The target was a methylated-DNA--[protein]-cysteine S-methyltransferase from Pediococcus, a DNA repair enzyme. The site comprised two helical stretches and their neighbouring loops, where a small hydrophobic patch lay among polar and charged side chains.

Target sequence: MEAYYTRIFANQSEYYLISTQKGLLFVGSPNADLKEVEKFYPDIDLIESDEFNQDAATQIIDYLNGKRDNFNLKLDIESGTKLQQEVWNNLQLIPRGTTVTYTELAKRVGHPDAVRAVASAVGKNPLMVVIPCHRVIRKDGSVGEYRGGSAMKRRLLAMESGTKL

Starting design, an 80-residue minibinder: QKSFADIFEDPANTRKFVRRLRQRLSGDEGRRFAEALEQAAAEKSGKDFYQALVQAARQELSPENRERLMEVLLELQDEQ

Computed backbone of the complex, before any changes:
């Protein structure tokens, strides 16, 4: 699969953005190696190019700087299991400034007794930031795991709610 | 338990969903969104309709209207 990557800088961190002609495919963890994407797409063929990433770069930078609330981006999310697809679609419906628990998300995706499998699907979200997996928290209110680290998850939640860290 | 995508395999649920959205969403934003989904329902069903719904909601809906959208989805899920 041919894909096009570029590097962006925001909030003192570097992010790789990777797109196909269908849309944004992957958002890298802060300061992670480009090879991170191979854990999600083992057969990816990477080409350095800004061609398909300009809109994503602008919007993600604006969001991380608190200047944008929503994304108007085409996403390439045709991969993944049926459960992963259901989870990732449901994540996109969680409004900015709100959260749901892993238990409630499992109920919404039709698998209320498979909370661990749903949590695993949340963690395998290839499009962090844009697909808002950071909006899913534990029932006790703790933030849980996040591919970008718990500090980043707390910052995003605080920014979205208008709460200062 | 049916997922939201599974609900839309039955066109009667899709029509009920769109009707409830028209009544529940507010403002010009809500009216335009419900009209767009009505058009999508004529062309798409099941997973394809749900994906169009998700994409439109992500791009077009305020947090307030997205909460109302979720209320309608949960009502339909509970009725299954």
């Amino acid at each position: 699969m041919e894909a096009y990557y570029t590097r962006i800088f925001a909030n003192q961190s570097e992010y790789y953005l990777i797109s196909t002609q269908k849309g944004l495919l992957f958002v890298g963890s802060p300061n992670a190696d480009l090879k991170e994407v191979e854990k999600f797409y083992p057969d990816i063929d990477l080409i350095e190019s800004d061609e398909f990433n300009q809109d994503a770069a602008t919007q993600i930078i604006d969001y991380l700087n608190g200047k944008r609330d929503n994304f108007n981006l085409k996403l390439d999310i045709e991969s993944g299991t049926k459960l992963q697809q259901e989870v990732w679609n449901n994540l996109q419906l969680i409004p900015r400034g709100t959260t749901v628990t892993y238990t409630e998300l499992a109920k919404r995706v039709g698998h209320p007794d498979a909370v661990r499998a749903v949590a695993s699907a949340v963690g395998k979200n290839p499009l962090m930031v844009v697909i808002p997996c950071h909006r899913v928290i534990r029932k006790d209110g703790s933030v849980g795991e996040y591919r970008g680290g718990s500090a980043m998850k707390r910052r995003l939640l605080a920014m979205e709610s208008g709460t200062k860290l | 338990q049916k997922s939201f995508a599974d609900i839309f395999e039955d066109p009667a649920n899709t029509r009920k969903f769109v009707r409830r959205l028209r009544q529940r969403l507010s403002g010009d934003e809500g009216r335009r969104f419900a009209e767009a989904l009505e058009q999508a329902a004529a062309e798409k069903s099941g997973k394809d309709f749900y994906q169009a719904l998700v994409q439109a909601a992500r791009q077009e809906l305020s947090p307030e209207n997205r909460e109302r959208l979720m209320e309608v989805l949960l009502e339909l899920q509970d009725e299954q």

Target Leu93 and Pro95 formed the patch, with Glu86, Asn89, Asn90, Gln92 and Arg108 among its polar surroundings. The binder met this surface with its N-terminal loop and helices 1, 4 and 5. All structures and binding effects described here were computed, not measured.

Each mutant was made from, and compared with, the reference, meaning the best design up to that point. Edits were carried forward only where stated. Edited residues always belong to the binder, and the residues they contact belong to the target.

## Mutant 1: position 61

Tryptophan was put in place of Leu61, a loop residue that grazed target Asn70. The mutant ranked lower than the starting design. Trp61 found no lasting partner, and binder Arg66 lost its contacts with target Gln92 and Leu93, suggesting that the bulky ring disturbed the adjoining helix.

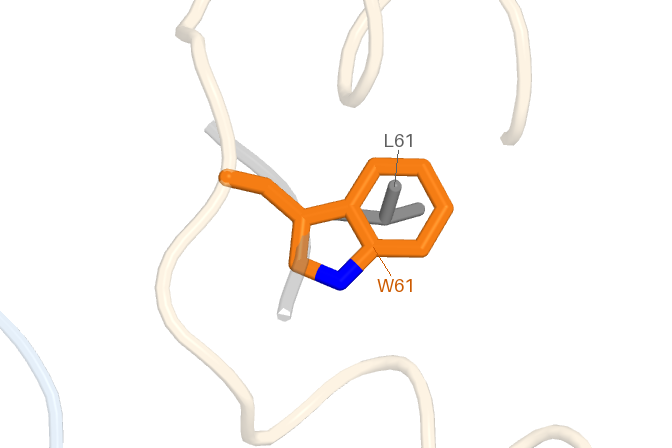
Tryptophan (orange) in place of Leu61 (gray), with no target residue (blue in other close-ups) near enough to be drawn. Here and below, any dashes link polar atoms that lie close in one sampled model; some don't hold up in repeat predictions, and the text doesn't count them.

## Mutant 2: position 54

This mutant had glycine in place of Val54, which rested against target Asn89, Gln92 and Leu93 from helix 4. Predicted binding was reduced. Gly54 only skimmed those residues, so lost packing was the likely cause, perhaps compounded by glycine's low helix propensity.

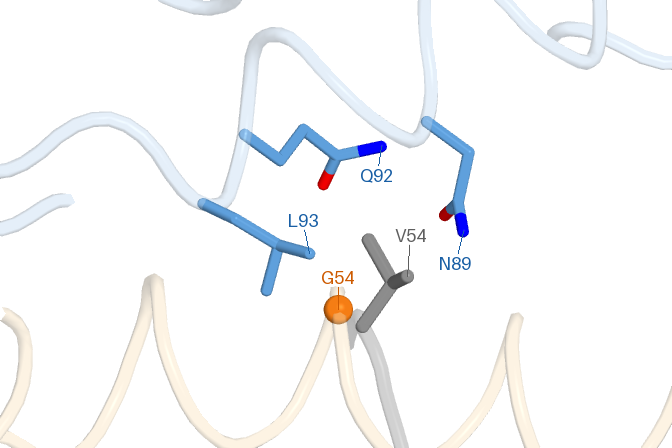
Glycine in place of Val54, with target Asn89, Gln92 and Leu93.

## Mutant 3: position 54

Methionine in place of Val54 presented a longer, flexible side chain to target Asn89, Gln92 and Leu93. The design ranked far lower. The binder could not be placed reliably on the target, leaving no contacts to explain the result.

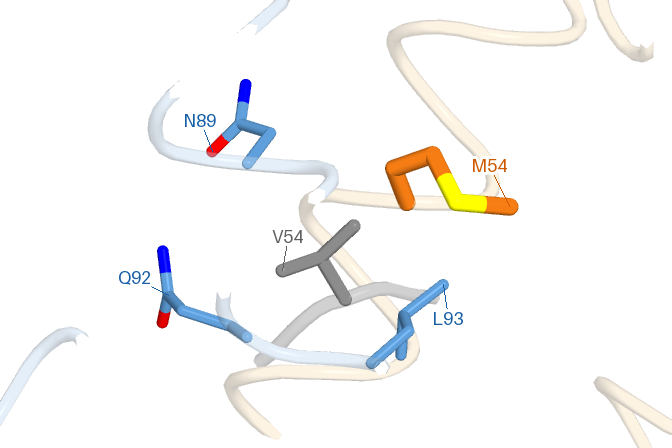
Methionine in place of Val54, with target Asn89, Gln92 and Leu93.

## Mutant 4: position 4

In helix 1, leucine stood in place of Phe4, whose ring lay against target Asn90 and Arg108. This edit reduced predicted binding. Leu4 kept the Arg108 contact and formed a backbone hydrogen bond with it, but no longer reached Asn90. The flat aromatic ring probably spanned these residues better.

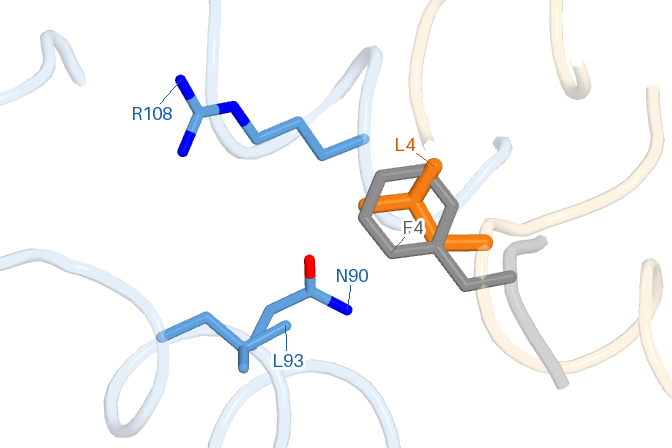
Leucine in place of Phe4, with target Asn90, Leu93 and Arg108.

## Mutant 5: position 54

Leucine in place of Val54 added one carbon to the side chain facing target Asn89, Gln92 and Leu93. Predicted binding was greatly reduced. Leu54 retained Asn89 and Leu93 but lost Gln92, and binder Tyr50, Arg58 and Gln59 each lost packing. The longer side chain may have displaced helix 4.

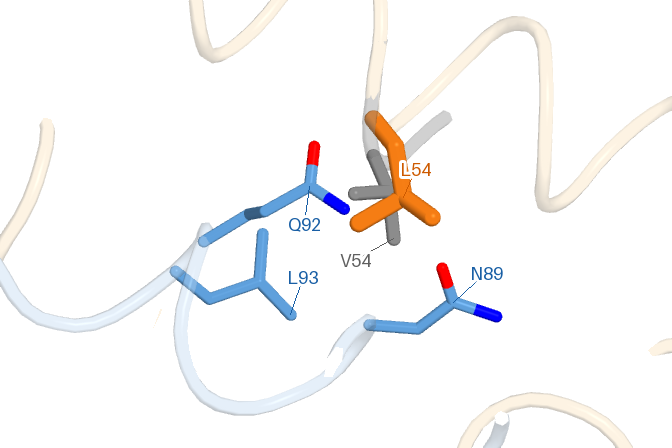
Leucine in place of Val54, with target Asn89, Gln92 and Leu93.

## Mutant 6: positions 2, 4, 50 and 66

The edits were leucine in place of Lys2, valine in place of Phe4, glutamate in place of Tyr50 and methionine in place of Arg66. Lys2 had brushed target Gly110, Phe4 had covered Asn90 and Arg108, and Tyr50 had met Asn89 and Leu93. Arg66, in helix 5, had lain across Leu93 and Pro95 while hydrogen bonding to target Asn70 and the Gln92 backbone.

The combination ranked lower. Leu2 and Val4 made only glancing contacts, Glu50 lost Leu93, and Met66 kept the packing without the hydrogen bonds. Removing both aromatic rings was a plausible cost, although no edit was isolated.

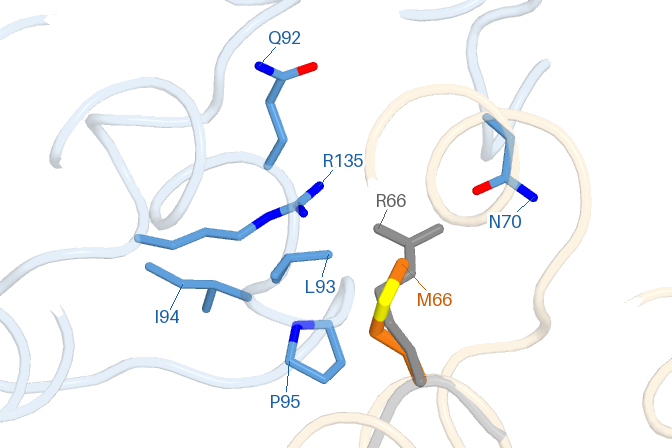
Methionine in place of Arg66, with target residues including Asn70, Leu93, Pro95 and Arg135.

## Mutant 7: positions 1, 4, 59 and 67

This design combined threonine in place of Gln1, aspartate in place of Phe4, asparagine in place of Gln59 and tryptophan in place of Glu67. On the target, Gln1 had contacted Gly110 and Pro112, Phe4 had met Asn90 and Arg108, Gln59 had hydrogen bonded to Asn72, and Glu67 had grazed Pro95 and Thr98.

Together they reduced predicted binding. Asn59 preserved the Asn72 bond and Trp67 settled against Pro95 and Val100, but Thr1 only brushed Gly110, and Asp4 exchanged the ring's packing for a hydrogen bond to Asn90. The N-terminal losses may have outweighed the gains.

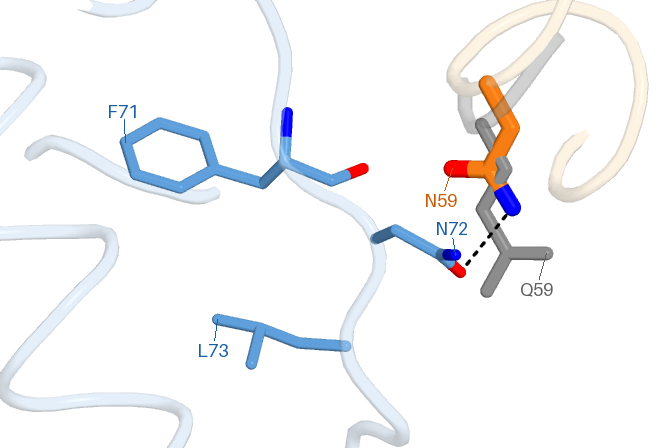
Asparagine in place of Gln59, with target Phe71, Asn72 and Leu73.

## Mutant 8: position 63

Early in helix 5, asparagine was put in place of Pro63, which lightly touched target Pro95 and Arg96. The mutant ranked higher and became the reference. Asn63 fitted against both residues and hydrogen bonded to the Arg96 backbone. Its amide, which offers polar groups that proline lacks, probably anchored the helix to this loop, despite some packing lost elsewhere.

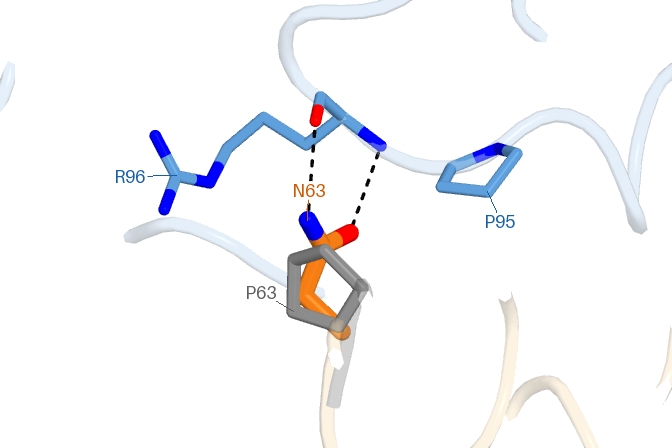
Asparagine in place of Pro63, with target Pro95 and Arg96.

## Mutant 9: position 54

Isoleucine in place of Val54 kept a beta-branched side chain against target Asn89, Gln92 and Leu93. It ranked lower than the new reference. Ile54 retained all these partners, so the contacts did not explain the drop, although a space sized for valine would fit every variant tried here.

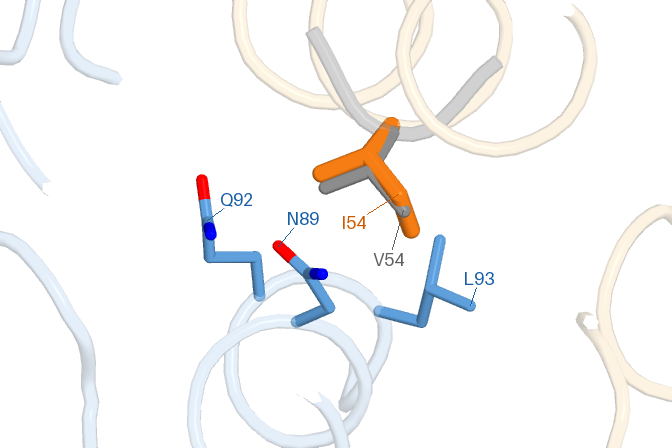
Isoleucine in place of Val54, with target Asn89, Gln92 and Leu93.

## Mutant 10: positions 1, 5, 39 and 51

The mutant carried methionine in place of Gln1, serine in place of Ala5, alanine in place of Gln39 and threonine in place of Gln51. In the reference, Gln1 leaned on target Lys107 and Gln51 skimmed Gln85 and Asn89. Ala5 in helix 1 and Gln39 in helix 3 had no persistent partners.

Predicted binding was improved, and all four edits were carried forward. Ser5 hydrogen bonded to target Glu86 through both hydroxyl and backbone. Nearby, the binder's Phe4 backbone also bonded to Glu86, and Asp6 regained a salt bridge with target Lys82. Met1 stayed on Lys107, Ala39 remained off the interface, and Thr51 grazed Asn89. The network around the Glu86 carboxylate offered a likely explanation, but Ser5 was never tested alone.

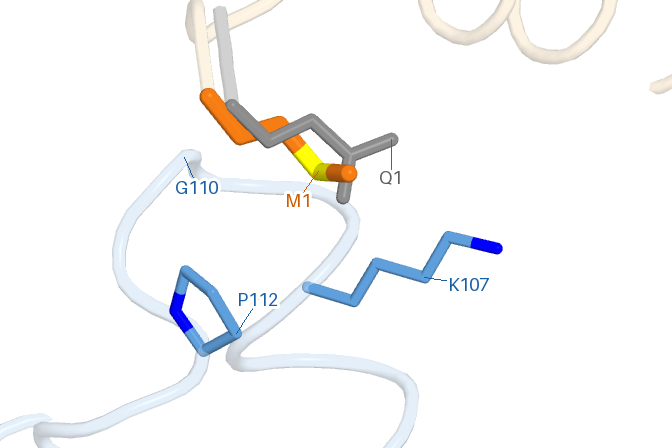
Methionine in place of Gln1, with target Lys107, Gly110 and Pro112.

## Mutant 11: position 77

Phenylalanine was put in place of Gln77, a helix 5 residue that hydrogen bonded to the backbone of target Lys107 and Arg108. Predicted binding was essentially unchanged. Phe77 only brushed those residues, so the bonds were apparently dispensable, or were offset by a new backbone bond between binder Phe4 and target Arg108.

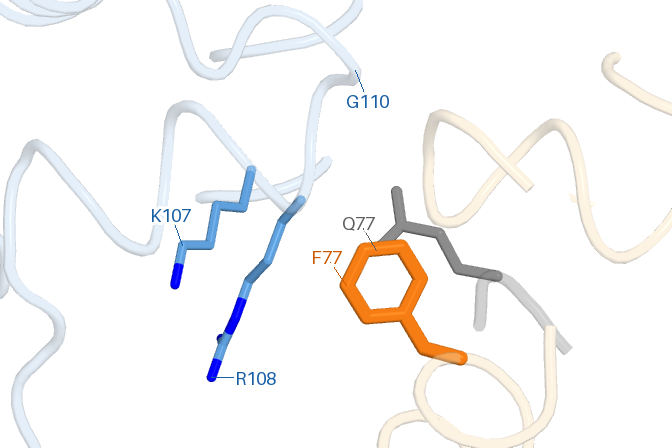
Phenylalanine in place of Gln77, with target Lys107, Arg108 and Gly110.

## Mutant 12: position 53

Valine in place of Leu53 shortened a helix 4 side chain that reached target Leu93. The design ranked about level with the reference. Val53 made no lasting target contact, a loss perhaps tolerated because binder Tyr50, Val54 and Met70 still covered Leu93.

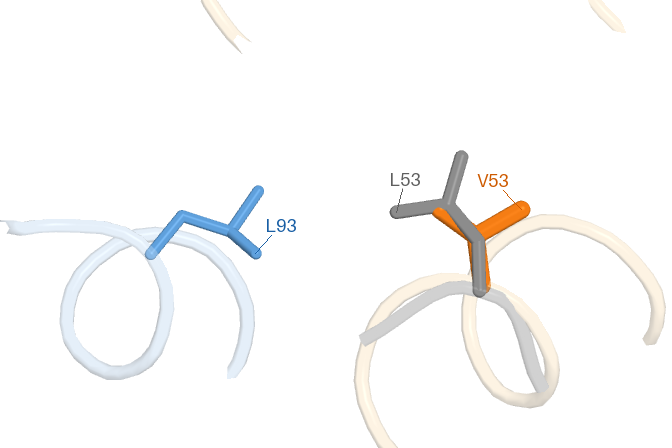
Valine in place of Leu53, with target Leu93.

## Mutant 13: position 66

Methionine in place of Arg66 was now tested alone. The arginine had touched target Pro95, hydrogen bonded to Asn70 and the Gln92 backbone, and sat near the positive charge of Arg135.

The edit improved predicted binding and joined the reference. Met66 gave up the hydrogen bonds and lay across Leu93 and Pro95. Better hydrophobic coverage and relief of charge repulsion probably outweighed that loss. In mutant 6, the accompanying edits may have masked this benefit.

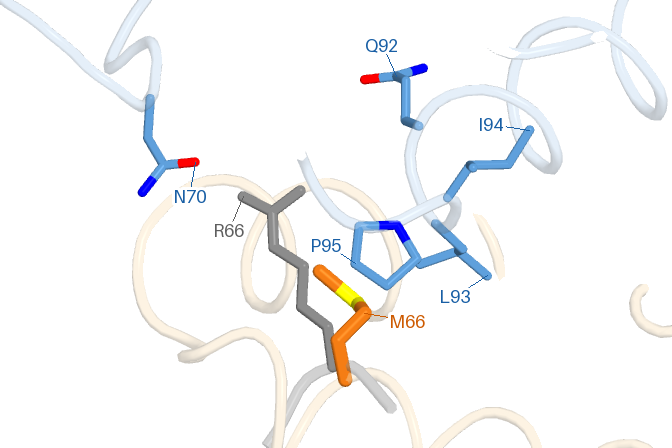
Methionine in place of Arg66, with target Asn70, Gln92, Leu93, Ile94 and Pro95.

## Mutant 14: position 59

Near the end of helix 4, proline stood in place of Gln59, a hydrogen-bond partner of target Asn72. The ranking hardly moved. Pro59 rested against Asn72 without the bond, suggesting that this polar contact contributed little.

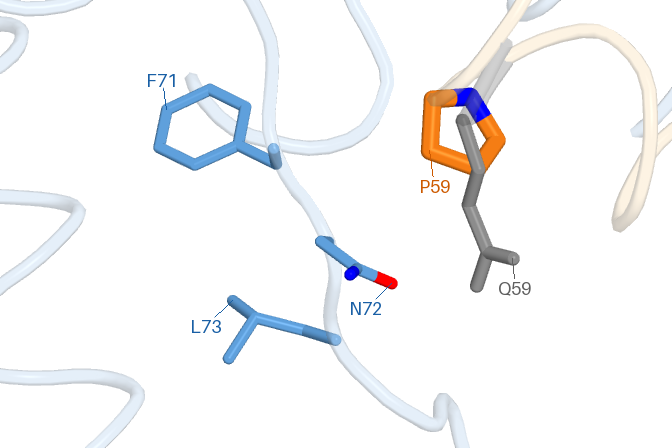
Proline in place of Gln59, with target Phe71, Asn72 and Leu73.

## Mutant 15: positions 4, 6, 67 and 70

The edits were isoleucine in place of Phe4, methionine in place of Asp6, glutamine in place of Glu67 and leucine in place of Met70. Phe4 had engaged target Glu86, Asn90 and Arg108, Asp6 had paired with Lys82, Glu67 had grazed Pro95 and Thr98, and Met70 had contacted Leu93 and Arg108.

Overall, predicted binding was about unchanged. Ile4 held Arg108 through packing and a backbone bond, Met6 lost the salt bridge, Gln67 met Pro95, and Leu70 lay against Pro95 and Arg108. New hydrogen bonds from binder Gln59 and Leu61 to target Leu73 and Asn70 may have helped balance the losses around helix 1.

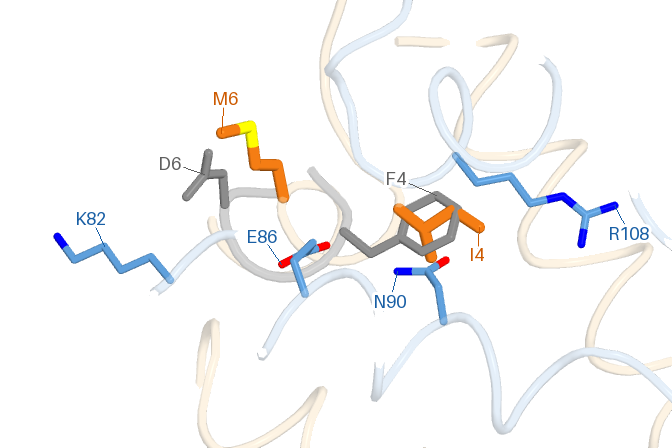
Isoleucine in place of Phe4 and methionine in place of Asp6, with target Lys82, Glu86, Asn90 and Arg108.

## Mutant 16: position 50

Phenylalanine in place of Tyr50 removed the hydroxyl from a helix 4 residue that covered target Glu86, Asn89 and Leu93 and hydrogen bonded to Asn90. The mutant ranked about the same. Phe50 preserved the packing, implying that the ring mattered more than the bond.

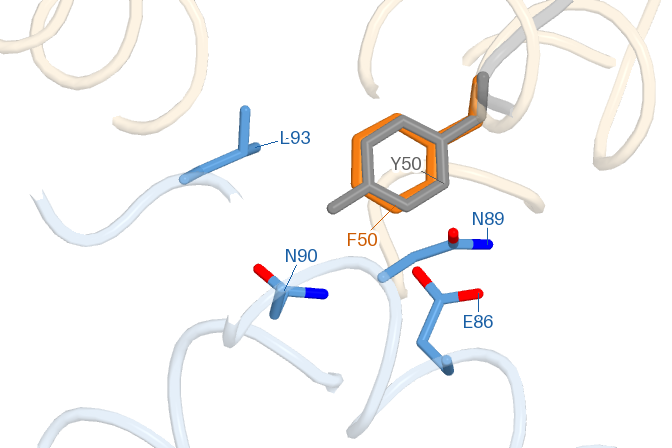
Phenylalanine in place of Tyr50, with target Glu86, Asn89, Asn90 and Leu93.

## Mutant 17: position 3

In the N-terminal loop, threonine was put in place of Ser3, which touched target Glu86. This left predicted binding effectively unchanged. Thr3 kept the contact, and its extra methyl group appeared to add nothing. Elsewhere, binder Asp78 lost a salt bridge with target Lys107 at no evident cost.

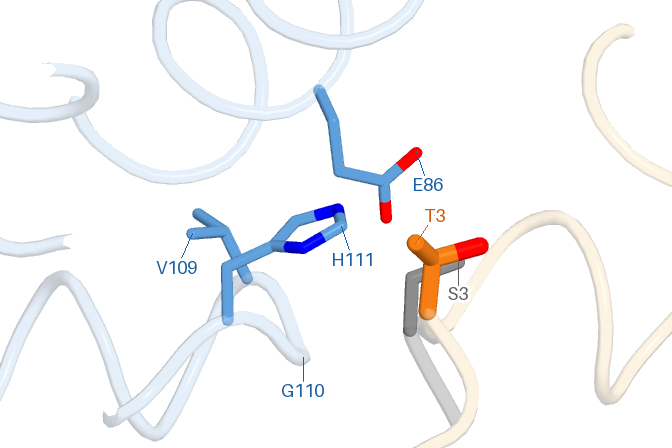
Threonine in place of Ser3, with target Glu86, Val109, Gly110 and His111.

## Final design and target preferences

The best design was mutant 13, which ranked far higher than the start and carried the new residues Met1, Ser5, Ala39, Thr51, Asn63 and Met66.

Final sequence: MKSFSDIFEDPANTRKFVRRLRQRLSGDEGRRFAEALEAAAAEKSGKDFYTALVQAARQELSNENMERLMEVLLELQDEQ

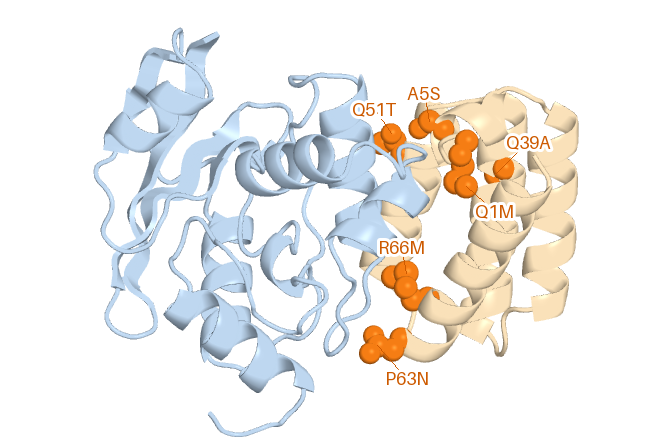
The final complex, with the target pale blue, the binder pale orange and side chains that differ from the start as orange spheres.

The predictions favored closely fitted nonpolar coverage of target Leu93 and Pro95, supplied by valine at binder position 54, an aromatic ring at 50 and methionine at 66, alongside Met70. Around this patch, they favored an asparagine at 63 that reached the target's Arg96 backbone and, less certainly, a serine at 5 facing target Glu86. Phenylalanine was the best-supported choice at position 4, although isoleucine was tolerated in combination. Binder Arg58 contacted target Leu73, Leu75 and Gln92 but was never edited, while positions 3, 53, 59 and 77 each accepted the substitution tried.

The predictions argued against shrinking or enlarging Val54, placing tryptophan at loop position 61, and keeping a positive charge at 66 near target Arg135. Several hydrogen bonds could be given up without reducing predicted binding, whereas a single extra carbon at position 54 was enough to reduce it.